# Swapping side chains on a nanobody against an archaeal thioredoxin-like protein

An isoleucine on a β-strand offers a hydrophobic foothold among glutamates and glutamines at this site on the target, a thioredoxin-like fold domain-containing protein from Archaea. All structures and outcomes here are a model's predictions rather than measurements, and real binding may differ.

Target sequence: MKIEVFHSDPPCKKCQKSSEIAKKVAEEFEDITVEDFGPNDGRFDELGIMMTPTTVIEEQILKQGGVPREEEVRKAIQKFKGD

Starting nanobody: EVQLQASGGGLVQPGGSLRLSCAASGIPVSTADMSWYRQAPGKQREVVATIFVFGSAFYQDSVEGRFTISRDMAKNTVYLQMNSLKPEDTAVYFCNAVLRRGGIRSYWGQGTQVTVSS

Backbone model:
Amino acid sequence: MKIEVFHSDPPCKKCQKSSEIAKKVAEEFEDITVEDFGPNDGRFDELGIMMTPTTVIEEQILKQGGVPREEEVRKAIQKFKGD
Amino acid sequence: EVQLQASGGGLVQPGGSLRLSCAASGIPVSTADMSWYRQAPGKQREVVATIFVFGSAFYQDSVEGRFTISRDMAKNTVYLQMNSLKPEDTAVYFCNAVLRRGGIRSYWGQGTQVTVSS
């Protein structure tokens, strides 16, 4: 399972917090990868990301333009692992 | 084929309300990020509201607190409830669907006119 955090260059405070939350929650589960992307990585265009921070799980937007809550990240992971 | 049919526009006085509907076929609305855009004469098309696959919503600052995006999975339809309408909300409103998994794909419906005038 892949979680992707899209950040500004340099990463803003909210961007750093989003990445920290994703990594923290991912540790509760097995086989979760968390990656960070800046605007020059091309991944923005592939997924149509228009704002930062944006948190993505399995190519679906979880939160755009803000920091997700830990419970939101956890529920999204559980949805993909349980379903 | 994916089709999006927008409806519910009309003429309304300032302070009034309208509800726009976007009936989708060819995709479940639960599988796409669904958006309303608007375009006023002489202006660029702008996003008004989005409901994401996970159920979170995004609103443009100028409409937050007045507009509500929602979806009905049984009817495969997305709504935009527009309250406290202002003349500056006058525009053609468009429904949009974006699927991101396996490569981004975007679909547009025809517009519906909203006119807010005395």

Numbering runs sequentially along each chain, with no antibody scheme. Every swap is made in the binder's recognition loops (CDRs), and each step is compared with the parent, the best design so far.

## Step 1: F52W

The binder's Phe52, in CDR2, rests against target Ile61 and Gln64. What happens when it becomes tryptophan?

Computed binding goes down, and the parent stays. The model cannot place the variant reliably, so its contacts are unknown, but the double ring may be too large for this spot.

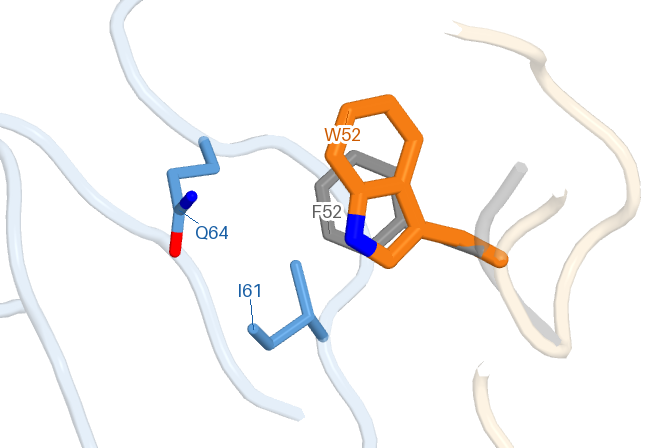
F52W beside Ile61 and Gln64, with the old side chain gray, the new one orange and the target's residues blue. The close-ups each come from a single predicted structure, whose polar contacts are dashed; the text counts only contacts that most of the models share.

## Step 2: F54L

Phe54 in CDR2 lies against target Gln60, Ile61, Leu62, Ala76 and Phe80, where a strand meets a helix. How does leucine fare here?

Computed binding goes up sharply, and F54L is carried forward. Leu54 keeps Gln60, Leu62 and Phe80, gives up Ile61 and Ala76, and reaches target Lys79. A smaller, branched side chain probably fits this largely hydrophobic patch more comfortably than a rigid ring.

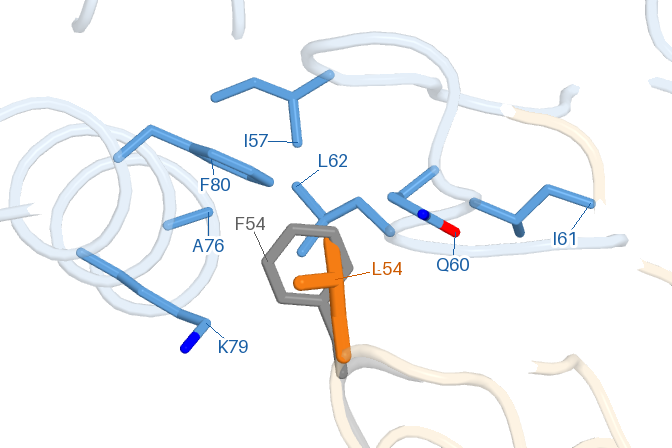
F54L among target Gln60, Ile61, Leu62, Ala76, Lys79 and Phe80.

## Step 3: R100T and G102V

In CDR3, Arg100 hydrogen-bonds to the backbone of target Leu47 and Gly48 and leans on Ile61, while Gly102 bonds through its backbone to target Glu59. What follows from threonine and valine in their places?

Computed binding goes far down, and no dependable pose emerges. Threonine lacks arginine's reach and valine restricts a backbone that glycine leaves flexible, so either swap could be responsible.

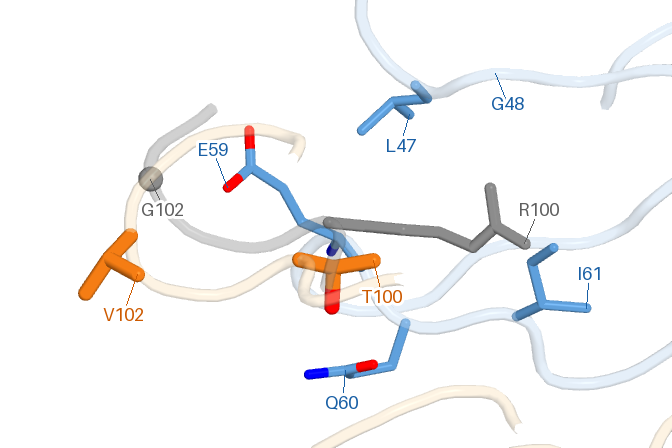
R100T and G102V, laid onto the parent's pose, near target Leu47, Gly48, Glu59 and Ile61.

## Step 4: T31S and F58W

Thr31 in CDR1 has no lasting contact with the target, and Phe58 in CDR2 sits against target Met51. What do serine and tryptophan do, respectively?

Computed binding holds about level, and neither swap is kept. Ser31 stays out of the interface, while Trp58 touches Met51 and adds target Gln64. There seems to be room for the larger ring, though the added contact brings no evident gain.

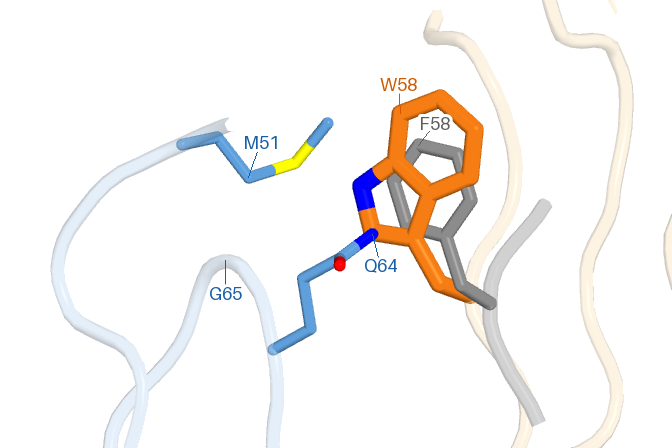
F58W with target Met51, Gln64 and Gly65.

## Step 5: F58W

The parent still has Phe58 against target Met51. What does tryptophan do there by itself?

Computed binding is essentially unchanged, so the parent stands. Trp58 again lies on Met51, this time without Gln64. Methionine's flexible, sulfur-bearing side chain pairs well with aromatic rings and apparently accepts either one.

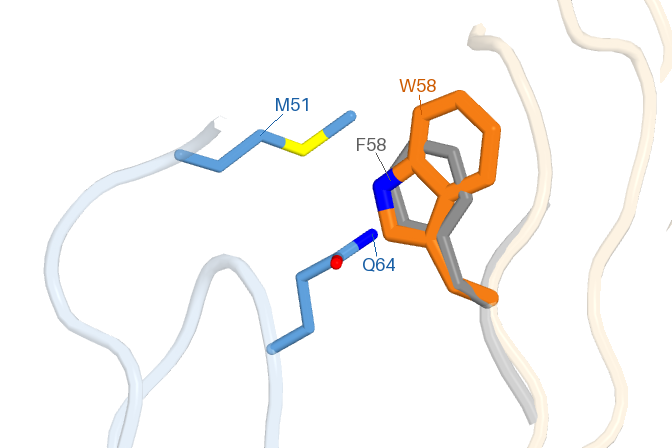
F58W next to target Met51 and Gln64.

## Step 6: R101V and G102I

Arg101 in CDR3 hydrogen-bonds to the backbone of target Glu58 and lies along Glu59 and Gln60, and the binder's Gly102 bonds to Glu59. How do valine at 101 and isoleucine at 102 compare?

With this pair, computed binding goes down. Neither new residue holds a contact, and although the binder's Ile104 now meets target Leu47, that does not make up the loss. Hydrophobic side chains are probably a poor match for this acidic loop.

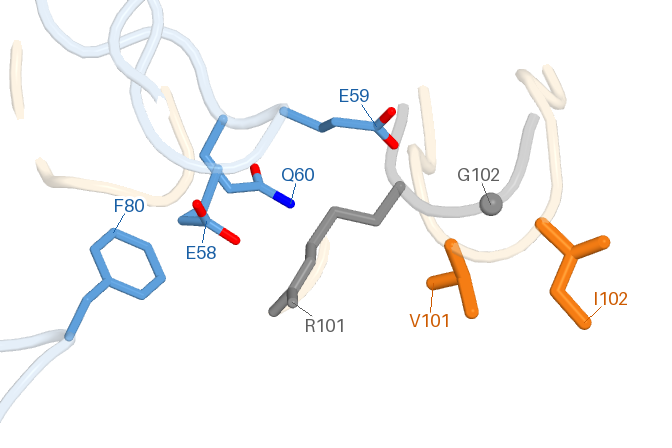
R101V and G102I near target Glu58, Glu59 and Gln60.

## Step 7: T31S

The binder's Thr31 makes no persistent contact with the target. Does serine alone change anything?

Computed binding stays about where it was, and threonine remains. Ser31 finds no partner either, so the missing methyl group seems to matter little.

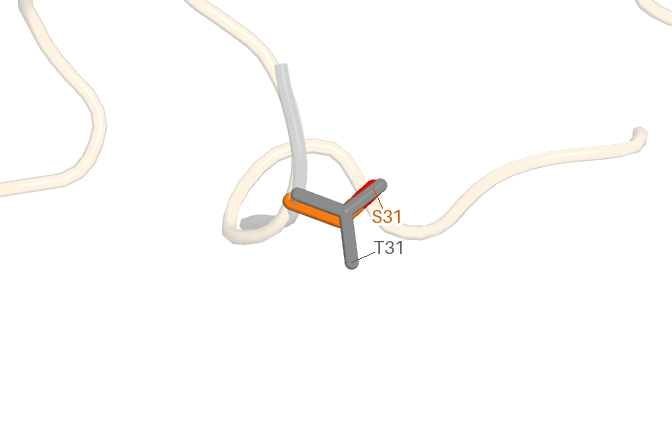
T31S, with no target residue near enough to draw.

## Step 8: F58W and I104L

The binder's Phe58 touches target Met51, while Ile104 in CDR3 only grazes target Glu46, Leu47 and Gly48. What comes of pairing tryptophan at 58 with leucine at 104?

Computed binding goes up, and both swaps enter the parent. Trp58 stays on Met51, and Leu104 settles against Leu47 and Gly48. Since F58W alone is neutral, the gain likely comes from I104L, by itself or together with the tryptophan. Moving the branch one carbon outward may let the side chain fit the end of the target's helix.

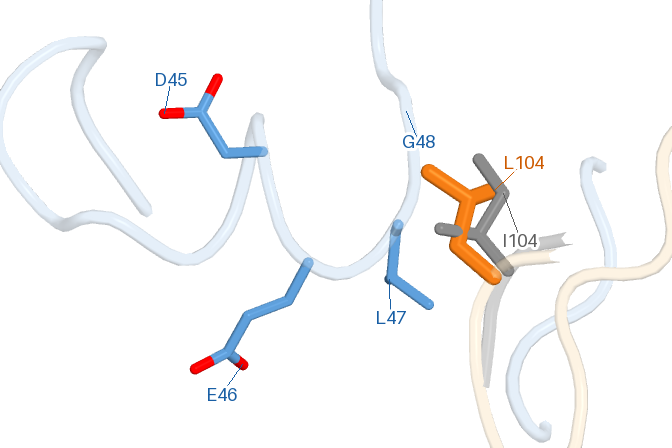
I104L beside target Asp45, Glu46, Leu47 and Gly48.

## Step 9: V53S and R100K

Val53 in CDR2 touches target Gln60, and the binder's Arg100 engages target Leu47, Gly48 and Ile61. What is the effect of serine at 53 with lysine at 100?

Computed binding goes down steeply, and the variant's placement is uncertain. Lysine keeps the charge but lacks arginine's flat array of hydrogen-bond donors, while serine offers less packing surface than valine. Either loss could explain the drop.

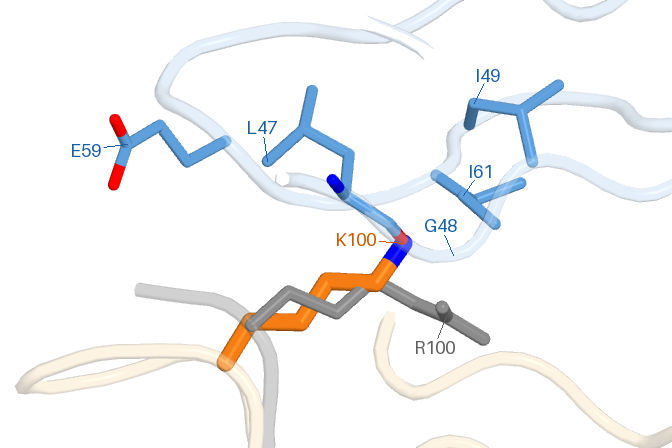
R100K with target Leu47, Gly48, Glu59 and Ile61.

## Step 10: F52Y and R100N

The binder's Phe52 and Arg100 share target Ile61, with the first also touching Gln64 and the second bonding to Leu47 and Gly48. What if they become tyrosine and asparagine?

The result is a large drop in computed binding, with no trustworthy pose. Asparagine is probably too short to reach the target backbone, though tyrosine's hydroxyl may also interfere. The steep losses so far all involve Arg100, which suggests it matters, but each includes a second swap.

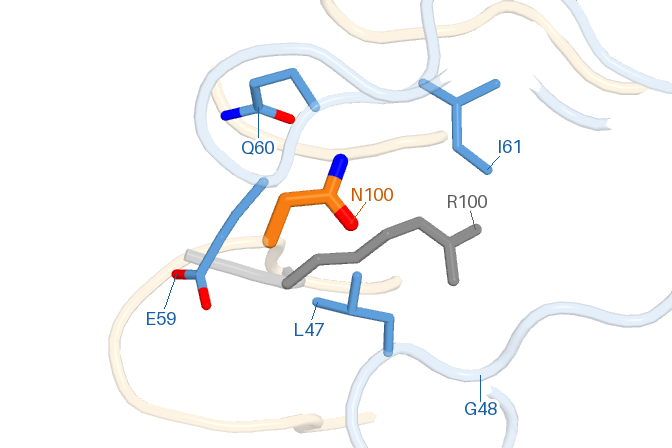
R100N, overlaid on the parent's pose, near target Leu47, Gly48 and Ile61.

## Step 11: S56N

Ser56 in CDR2 hydrogen-bonds to the backbone of target Leu62. How does asparagine serve in its place?

Computed binding shows no real change, and serine stays. Asn56 also bonds to the Leu62 backbone, so either small polar residue appears able to do the job.

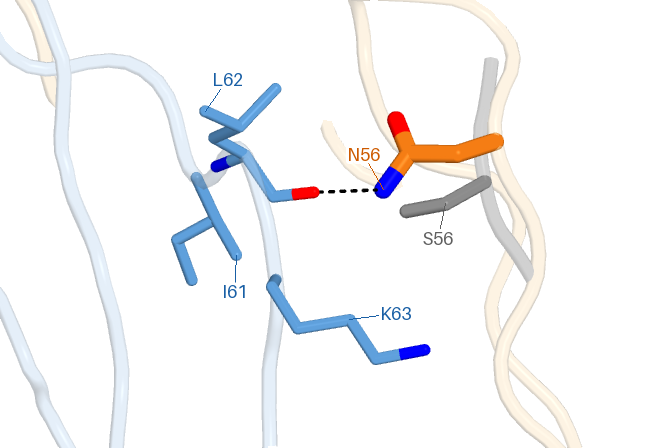
S56N alongside target Ile61, Leu62 and Lys63.

## Step 12: L104Y

The binder's Leu104 rests on target Leu47 and Gly48. What does tyrosine do here?

It sends computed binding down. Tyr104 touches the same residues, so the contacts do not explain the loss, though its bulk or hydroxyl may suit the spot less well.

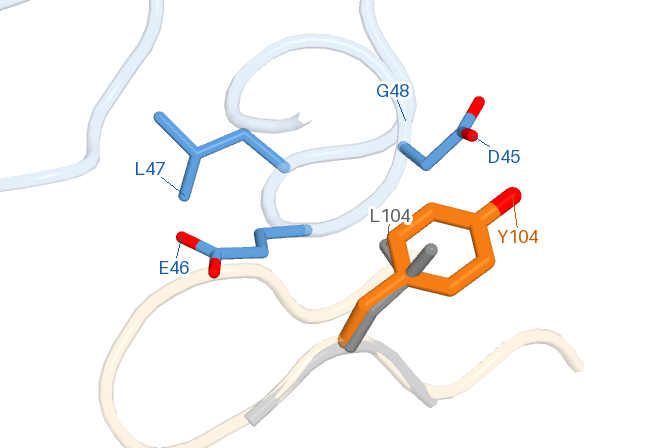
L104Y near target Glu46, Leu47 and Gly48.

## Step 13: S56R

The binder's Ser56 still bonds to the backbone of target Leu62. What happens with a long, positively charged arginine there?

Computed binding goes down. Arg56 keeps the backbone bond, lies against target Lys63 and forms a salt bridge with Glu72, but it also sits close to the target's positive Lys63 and Arg69. Repulsion plausibly outweighs the new attraction.

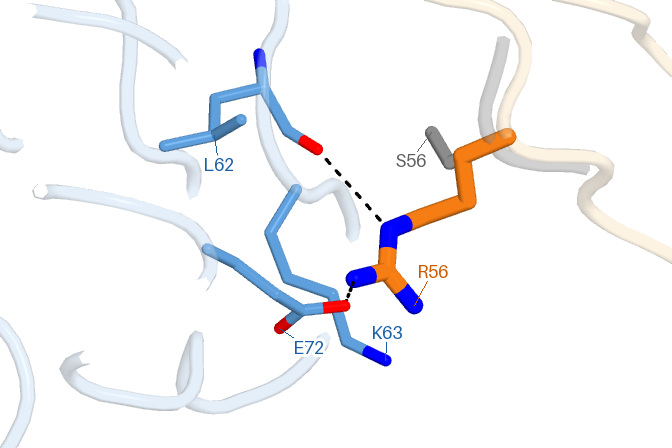
S56R with target Leu62, Lys63 and Glu72.

## Step 14: L54Y and L104P

The binder's Leu54 contacts target Gln60, Leu62, Lys79 and Phe80, and its Leu104 contacts Leu47 and Gly48. How do tyrosine at 54 and proline at 104 fare?

Computed binding goes down by a wide margin. Tyr54 hydrogen-bonds to the backbone of target Ile57 and touches Ile57, Gln60, Ile61, Leu62 and Ala76, losing Lys79 and Phe80. Pro104 keeps only Leu47, and the binder's Arg101 comes off target Glu59. A ring at 54 may undo leucine's earlier gain, and proline may distort CDR3, but their shares cannot be separated.

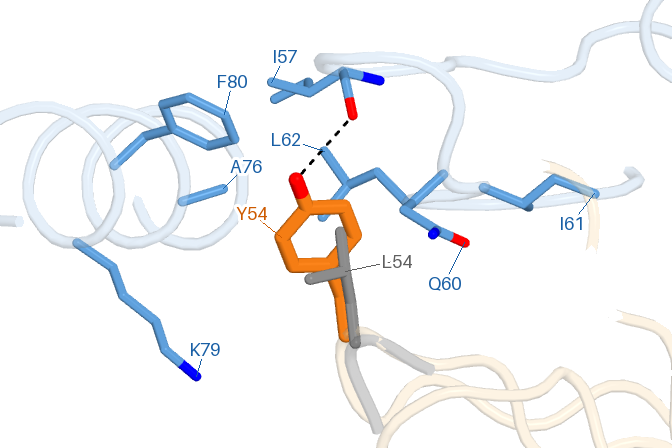
L54Y among target Ile57, Gln60, Leu62, Ala76, Lys79 and Phe80.

## Step 15: V53Q and S56Y

In CDR2, Val53 leans on target Gln60 and Ser56 bonds to the backbone of target Leu62. What do glutamine and tyrosine bring?

Together they take computed binding down. Gln53 keeps touching Gln60 and adds a hydrogen bond to it. Tyr56 lies on target Lys63 and Gln64 and bonds to the backbone of Gln64 instead of Leu62, while the binder's Arg101 loses its packing against Glu59. The larger side chains may shift the binder enough to cost more than the new bonds return.

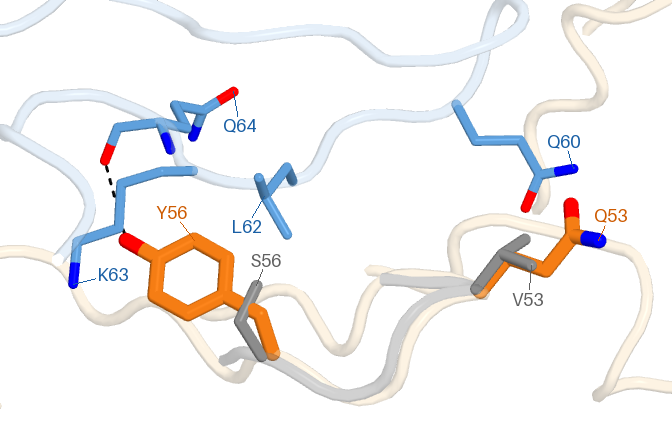
V53Q and S56Y beside target Gln60, Leu62, Lys63 and Gln64.

## Step 16: R101F and L104N

In CDR3, Arg101 engages target Glu58, Glu59 and Gln60, and Leu104 covers target Leu47 and Gly48. What results from phenylalanine at 101 and asparagine at 104?

Computed binding goes down heavily. Phe101 merely brushes Gln60, and Asn104 trades packing for a hydrogen bond to the backbone of target Glu46. The binder's Arg100 and Gly102 also lose their bonds to Gly48 and Glu59, respectively, which suggests that one or both swaps unsettle the loop.

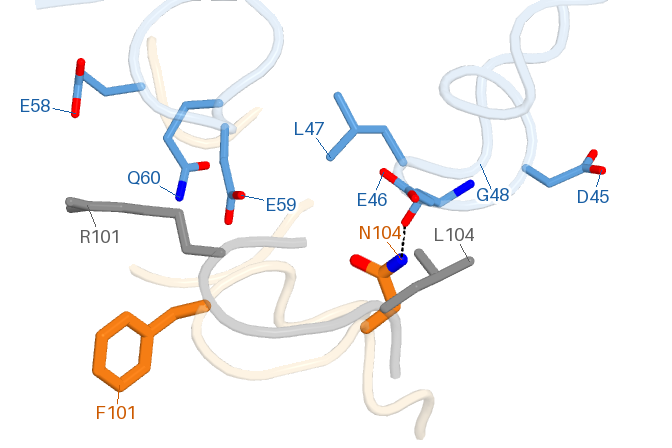
R101F and L104N with target Glu46, Leu47, Gly48, Glu58, Glu59 and Gln60.

## Step 17: A57L and L99R

Neither Ala57 in CDR2 nor Leu99 in CDR3 is in consistent contact with the target. What happens when they become leucine and arginine?

Computed binding goes up, and both swaps are kept. Neither new residue engages the target steadily, so contacts offer no explanation. One or both may help hold the loops in shape.

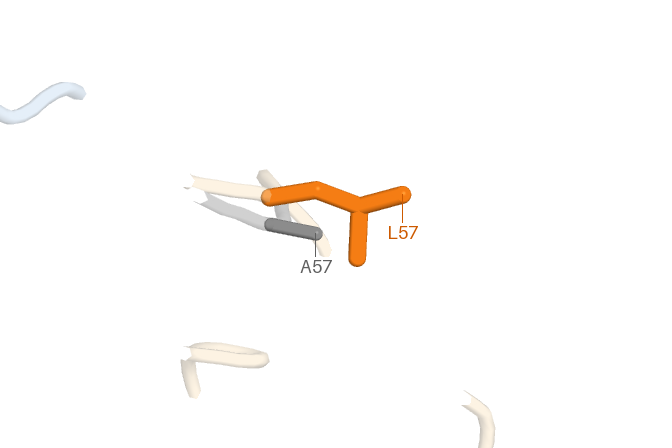
A57L, with no target residue close enough to show.

## The resulting design

The best design comes from step 17 and carries F54L, A57L, F58W, L99R and I104L. Its computed binding is far above that of the start, and its interface is predicted with confidence.

Final nanobody: EVQLQASGGGLVQPGGSLRLSCAASGIPVSTADMSWYRQAPGKQREVVATIFVLGSLWYQDSVEGRFTISRDMAKNTVYLQMNSLKPEDTAVYFCNAVRRRGGLRSYWGQGTQVTVSS

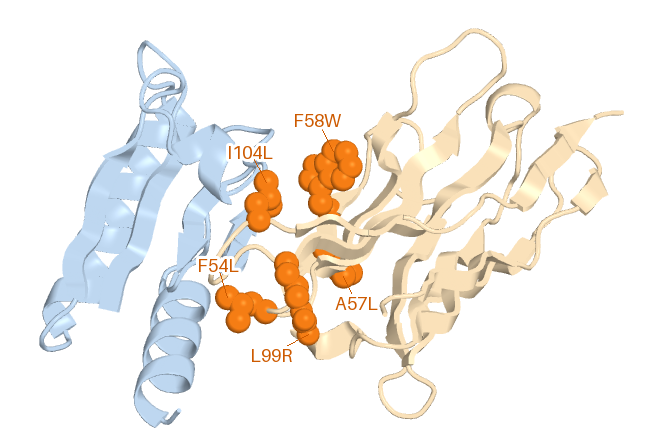
The whole final complex, with the target pale blue, the binder pale orange and side chains that differ from the start as orange spheres.

## What this target wants from a binder

In CDR2, the predictions favor phenylalanine at 52 against target Ile61 and Gln64, valine at 53 on Gln60 and, most clearly, leucine at 54 between the target's strand and helix. Position 56 suits a small polar residue that bonds to the backbone of target Leu62, and 58 accepts phenylalanine or tryptophan on Met51.

In CDR3, they favor Arg100 reaching the backbone of target Leu47 and Gly48, with Arg101 and Gly102 facing target Glu58 and Glu59, where the final Arg101 forms a salt bridge with Glu58. The evidence for these three positions comes only from paired swaps. Leucine is the preferred residue at 104, against target Leu47 and Gly48.

The predictions disfavor tryptophan at 52, rings at 54 or 104, arginine at 56 near the target's positive charges, and replacing the Arg-Arg-Gly stretch. On this surface, an added hydrogen bond or salt bridge is no guarantee of better computed binding.